Variants of a helical minibinder against a human MAM domain

The starting design is an 88-residue minibinder that lays two helices across a loop-rich face of its target, a MAM domain of human MAM and LDL-receptor class A domain-containing protein 1.

Target sequence: EVCSFEKRSLCKWYQPIPVHLLQDSNTFRWGLGNGISIHHGEENHRPSVDHTQNTTDGWYLYADSSNGKFGDTADILTPIISLTGPKCTLVFWTHMNGATVGSLQVLIKKDNVTSKLWAQTGQQGAQWKRAEVFLGIRSHTQIVFRAKRGISYIGDVAVDDISFQDCSP

Starting design: GKDPKLIKALKKRIKRLKRIMARLAVISSFLNRVAIKLDQLAENGDDKNPEENKKLKAHLLKVVAKVEKKQKKAKAELRATYDLLDAQ

This is the structural model for those sequences.
Amino acid sequence: EVCSFEKRSLCKWYQPIPVHLLQDSNTFRWGLGNGISIHHGEENHRPSVDHTQNTTDGWYLYADSSNGKFGDTADILTPIISLTGPKCTLVFWTHMNGATVGSLQVLIKKDNVTSKLWAQTGQQGAQWKRAEVFLGIRSHTQIVFRAKRGISYIGDVAVDDISFQDCSP
Amino acid sequence: GKDPKLIKALKKRIKRLKRIMARLAVISSFLNRVAIKLDQLAENGDDKNPEENKKLKAHLLKVVAKVEKKQKKAKAELRATYDLLDAQ
């Protein structure tokens, strides 16, 4: 099903933050955002409208580059997926714009081993873009969205409308 | 109370601050590409000059820190200027 982050829901995704960093507001992390709270001078660093509703009050997920430093990562994960079918495909929309926007990766994690399936680095323009990542048959596997922070605060990695298509075994 | 001379001065300051931020963003975009490339070389085991690239990365990060300080100052001034304009 589609996760649109509306009603400030992460659906079943979760963000593992070490306990000692949980109260540290300067930690680079994923969070929910919309167009309403965008400040002057940041108009294209993250989307002014979400992808789902194309509205300023629609919600999406973003990694806030105002925090952290170059190379910091933020992960959001599915629960363990028991089994997917042979045509299982991850579909999502991304927004990556800004002079120092970093990167977005889609990883799989199984038995504490992580492998990269897809990556996108740097500016892609100030529009939502569709991405597809073929998964195929996976067992006891987690999907990870990893943002990496660029050198400065200019530009946040954002995602919306994450769906798993044709994934029933 | 609106003040037309103050409104005009604040709008002019906003334009100047936006130009400063645009120039800093161009510099930052270049620095970002170099920093990412150095990290990719290290991650991929493809670094033919690891000592030199380590020194280059350290120098790059010092330059980045100076640029980020200027960016944060200009951003704070822009926000404060908009706050004053919005109060008019």

On helix 1, Asn32 hydrogen-bonds to the backbone of target Val101 and Ile151. Both helices gather around target Phe70. On helix 2, Gln71, Lys72 and Lys75 surround target Tyr153, Glu68 forms a salt bridge with target Arg149, and Lys75 and Arg79 pair with target Glu42.

All structures and outcomes here are computed predictions, unverified by experiment. Each trial edits the working design, the best variant so far, and is compared with it. Only improvements carry forward.

The first trial, S28A/N32E/K75Q, underperforms by a wide margin in silico. No reliable bound structure emerges. A plausible cause is that glutamate lacks the asparagine's hydrogen-bond donor and puts a charge against the target backbone, although the trial does not isolate that edit.

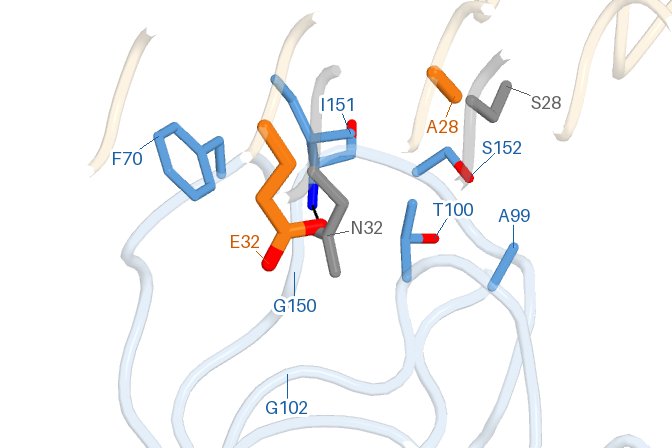
N32E and S28A near target Ala99, Thr100 and Ile151, with old side chains gray, new ones orange and target residues blue. These views use one predicted model apiece and draw its polar contacts as dashes; the description keeps to bonds found in a majority of the models.

With S29M/Q71M/L78T, predicted binding is about the same. Met29 rests on target Ala99 as serine did, Met71 gives up hydrogen bonds to target Ser152 and Tyr153, and Thr78 makes no lasting contact. The bonds from position 71 thus seem dispensable.

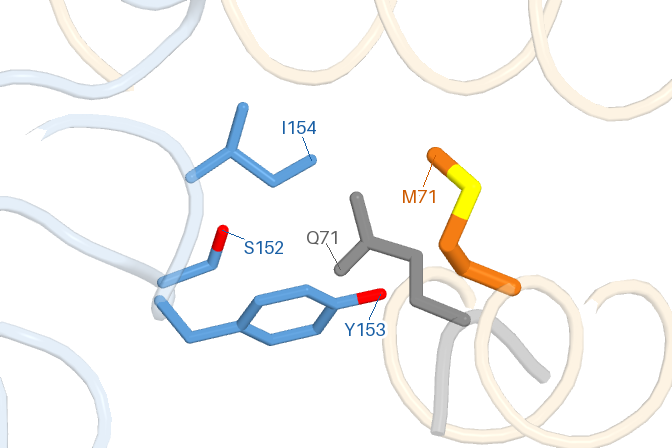
Q71M beside target Ser152, Tyr153 and Ile154.

E43R leaves computed binding essentially level. A salt bridge to target Lys148 becomes a meeting of two positive charges. That this is tolerated suggests the original pair contributes little, perhaps because water screens it.

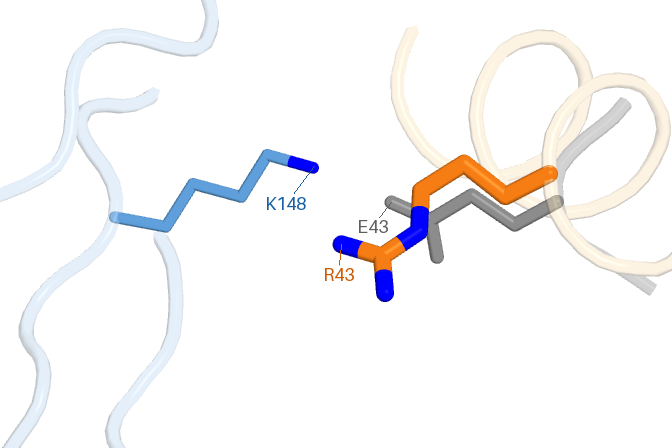
E43R beside target Lys148.

E68W is predicted to bind worse. Tryptophan lies against target Ser152 and Tyr153, but the salt bridge to target Arg149 disappears, as do binder Gln71's hydrogen bonds. Similar losses were tolerated in the second trial, so the bulky ring itself may fit poorly.

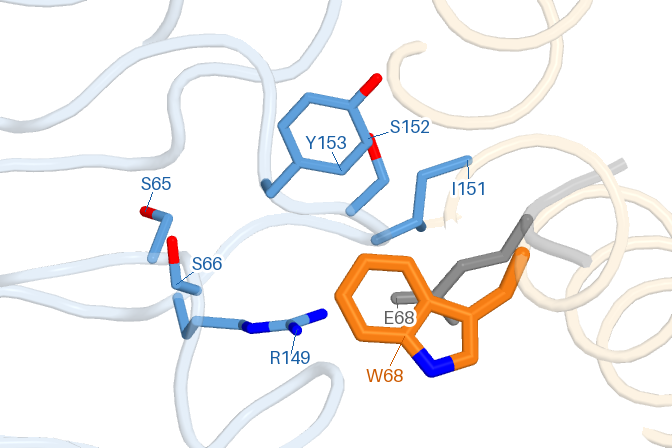
E68W among target Arg149, Ser152 and Tyr153.

With K72L, predicted affinity rises slightly, and the edit joins the working design. Leucine, like lysine, leans on target Tyr153. A nonpolar side chain may suit that ring a little better, or removing a positive charge near target Arg149 may help.

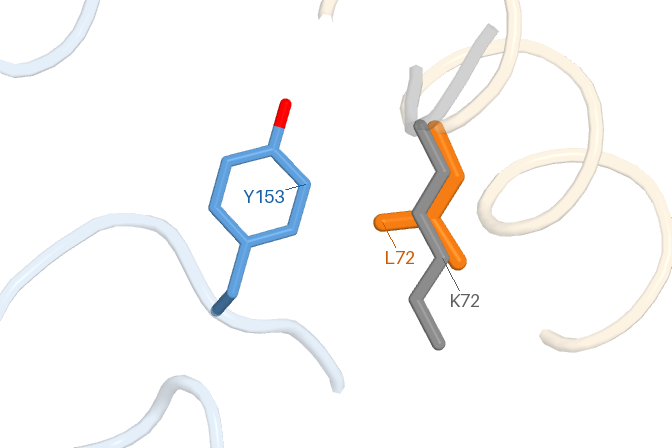
K72L against target Tyr153.

D3N/A35L/K75Q underperforms in silico. Position 3 stays off the interface, Leu35 adds target Ile151 to its contact with Phe70, and Gln75 trades the salt bridge to target Glu42 for a hydrogen bond to target Tyr153. The contacts do not reveal which edit is responsible.

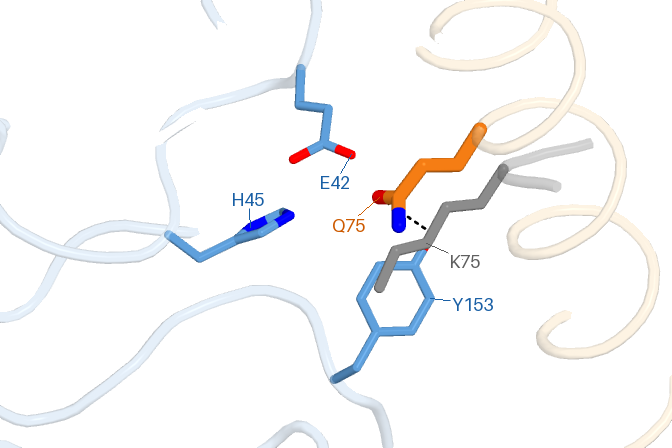
K75Q near target Glu42, His45 and Tyr153.

S28A/D39V makes no appreciable difference to predicted affinity. Position 28 only grazes target Thr100 and Ile151 with either residue, and Val39 meets target Phe70 as aspartate did. Making this contact more hydrophobic brings no evident benefit.

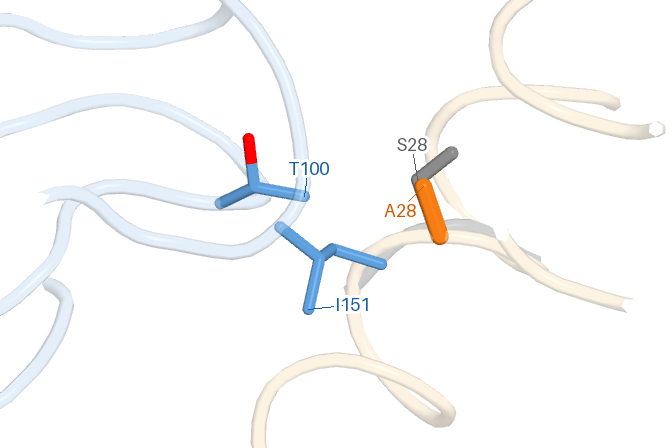
S28A near target Thr100 and Ile151.

For L72R/K75Q, predicted binding is stronger, and both edits are kept. Arg72 maintains the packing against target Tyr153, while Gln75 replaces a salt bridge with hydrogen bonds to target Glu42 and Tyr153. Binder Ala35 and Leu61 also reach target Ile151. Since K75Q appeared in two weaker variants, its value may depend on its neighbors. Here, the positive charge effectively moves one turn along the helix.

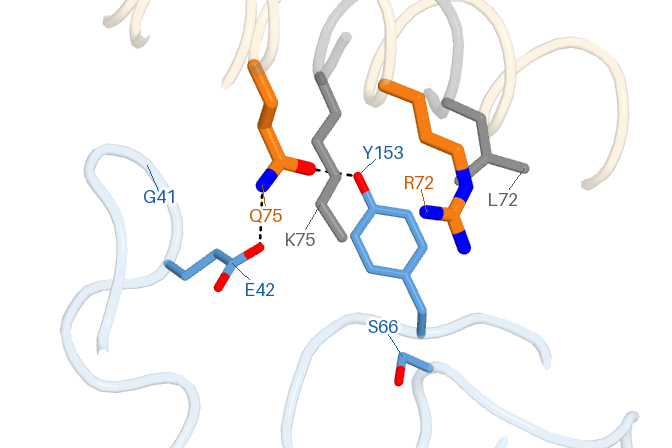
L72R and K75Q with target Gly41, Glu42, Ser66 and Tyr153.

S28A/V64G/E77K sends computed binding up, giving a new working design. Ala28 remains marginal, Gly64 loses most of valine's contact with target Ile151, and Lys77 has no steady partner. Elsewhere, binder Leu31 settles onto Ile151, Ser29 bonds to the backbone of target Ala99, and Glu68 pairs with target Arg149. Glycine usually destabilizes a helix, so the direct contacts do not explain the gain, though the helices may be seated differently.

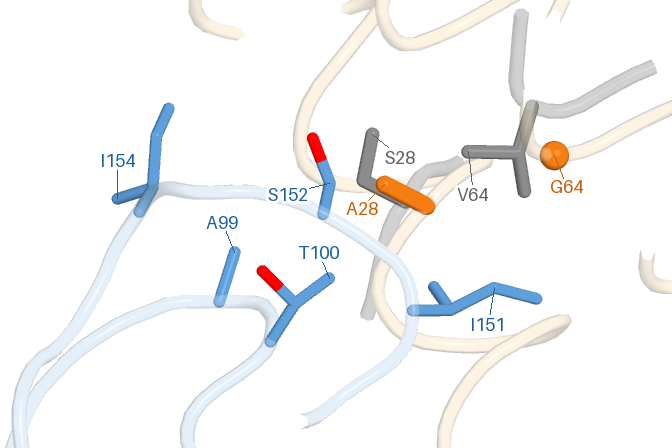
S28A and V64G near target Thr100, Ile151 and Ser152.

G64V/Q71W/L78N is predicted to bind about equally well. Val64 recovers its contact with target Ile151, Trp71 exchanges hydrogen bonds for packing across target Glu43, His45, Tyr153 and Ile154, and Asn78 bonds to the backbone of target Gly41. The wider contact brings no net gain, and Gly64 appears unnecessary in this combination.

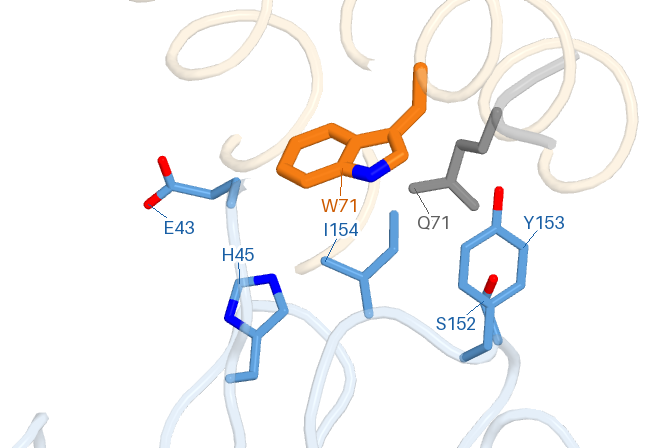
Q71W among target Glu43, His45, Tyr153 and Ile154.

After S29A/Q40Y/Y82T, predicted affinity holds steady. Ala29 still touches target Ala99 but loses the hydrogen bond, Tyr40 finds no regular partner, and Thr82 retains target His40 and Gly41 while adding His39. Neither the serine hydroxyl nor the ring at position 82 seems essential.

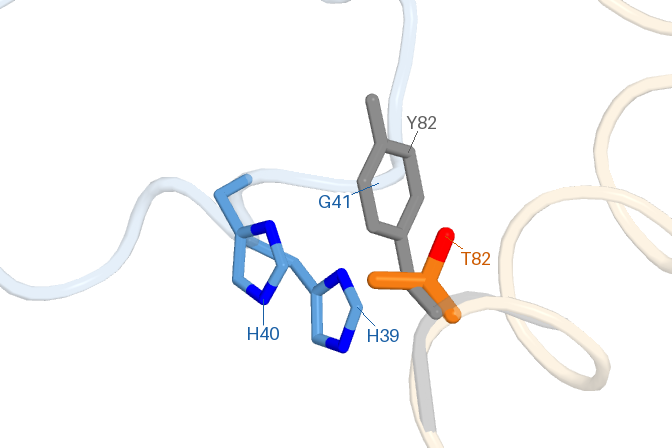
Y82T beside target His39, His40 and Gly41.

L31I/A35L/Q40E roughly matches the working design in silico. Ile31 draws back from target Ile151 while Leu35 reaches it, which may amount to an even exchange. Glu40, like glutamine, only brushes target Thr121.

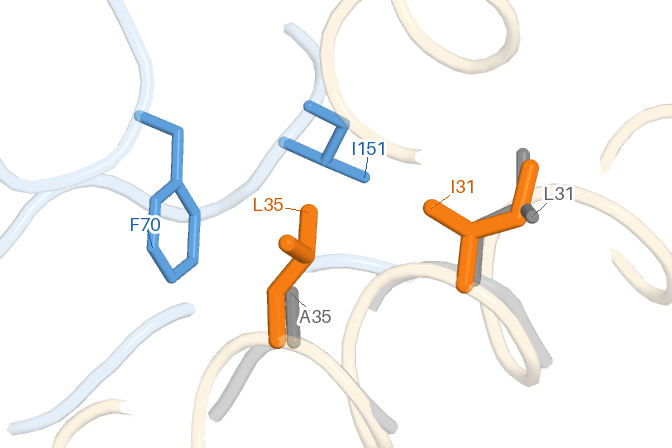
L31I and A35L with target Phe70 and Ile151.

With Q40T/L61Y, computed binding goes down slightly. Thr40 loses a marginal contact, and Tyr61 touches target Lys69 and Phe70, whereas leucine spanned Phe70 and Ile151. Binder Ile36 and Asp39 both leave Phe70, suggesting that the larger ring disturbs this cluster.

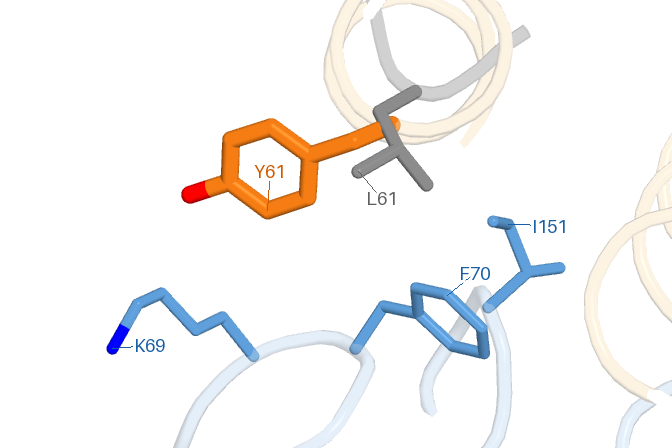
L61Y near target Lys69, Phe70 and Ile151.

For E43D/E68Y/Q75H, predicted binding is weaker. Binder position 43 switches its salt bridge from target Lys116 to Lys148. His75 bonds to target His40 and Tyr153 instead of Gly41, and Tyr68 loses the pairing with target Arg149. The resemblance to E68W casts suspicion on Tyr68, but the other edits may share the cost.

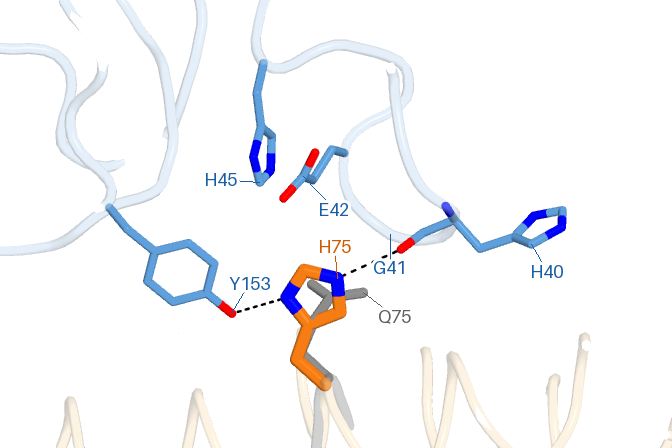
Q75H among target His40, Gly41, Glu42 and Tyr153.

E68F/Q71H leaves predicted binding about unchanged. Phe68 forfeits the salt bridge but lies against target Ile151 and Ser152, while His71 bonds to target Tyr153 and reaches Ile154. An aromatic residue at 68 can therefore be accommodated, possibly because the new packing compensates.

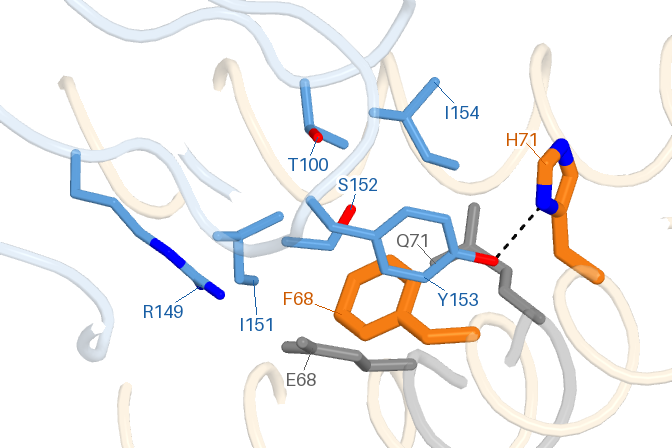
E68F and Q71H near target Arg149, Ile151, Tyr153 and Ile154.

With M21W/S29L/Q75I, predicted affinity falls. Trp21 turns a faint contact into packing against target Glu43 and Ile154 and a hydrogen bond to Tyr153. Leu29 and Ile75, however, lose their bonds to the backbone of target Ala99 and Gly41, respectively. Position 29 has tolerated nonpolar residues before, so Ile75 or the bulk of Trp21 is the likelier cause.

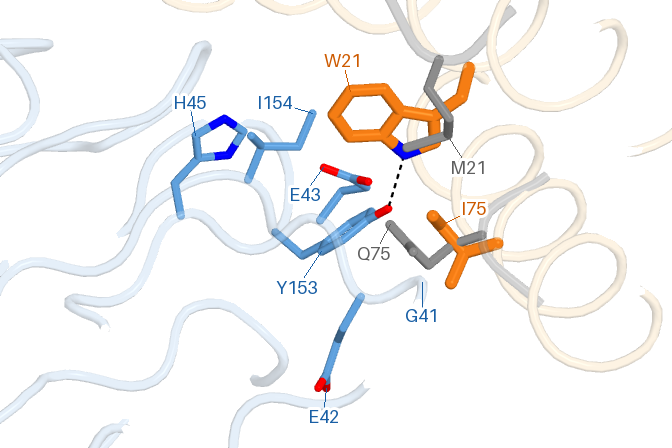
M21W and Q75I near target Gly41, Glu43, Tyr153 and Ile154.

The best design overall comes from the ninth trial. It carries S28A/V64G/K72R/K75Q/E77K relative to the start and is predicted to bind far better.

Final design: GKDPKLIKALKKRIKRLKRIMARLAVIASFLNRVAIKLDQLAENGDDKNPEENKKLKAHLLKVGAKVEKKQRKAQAKLRATYDLLDAQ

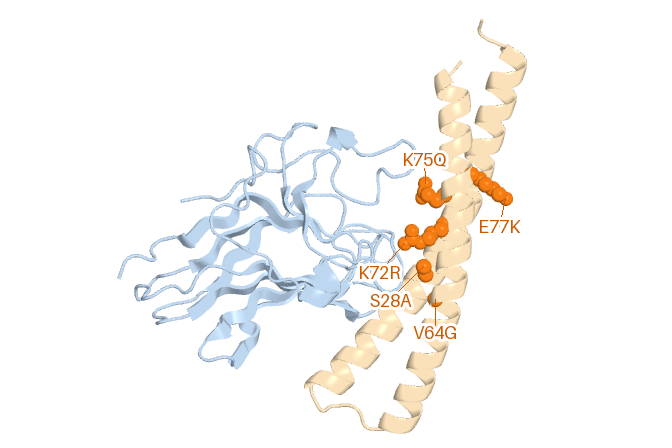
The final complex, with the target pale blue, the binder pale orange and side chains that differ from the start as orange spheres.

Against this target, the predictions favor a binder that covers Phe70, Ile151 and Tyr153 while offering hydrogen bonds to the surrounding loop backbones. Binder Asn32 supplies such bonds and is worth preserving. Aliphatic side chains at binder positions 31, 35, 36 and 61 suit the patch formed by target Phe70 and Ile151. Near target Tyr153, the favored binder combination is Arg72 to lie along the ring, a neutral, polar Gln75 to reach the adjacent loop, and Glu68 to pair with target Arg149. Ala28, Gly64 and Lys77 are favored as a set, while binder positions 29, 43, 71, 78 and 82 accept some variety.

The predictions argue against tryptophan at binder position 68. Less certainly, since these edits came with others, they also disfavor a negative charge at 32, tyrosine at 61 or 68, and isoleucine at 75 alongside tryptophan at 21. Larger side chains often touch more of this surface without raising predicted affinity.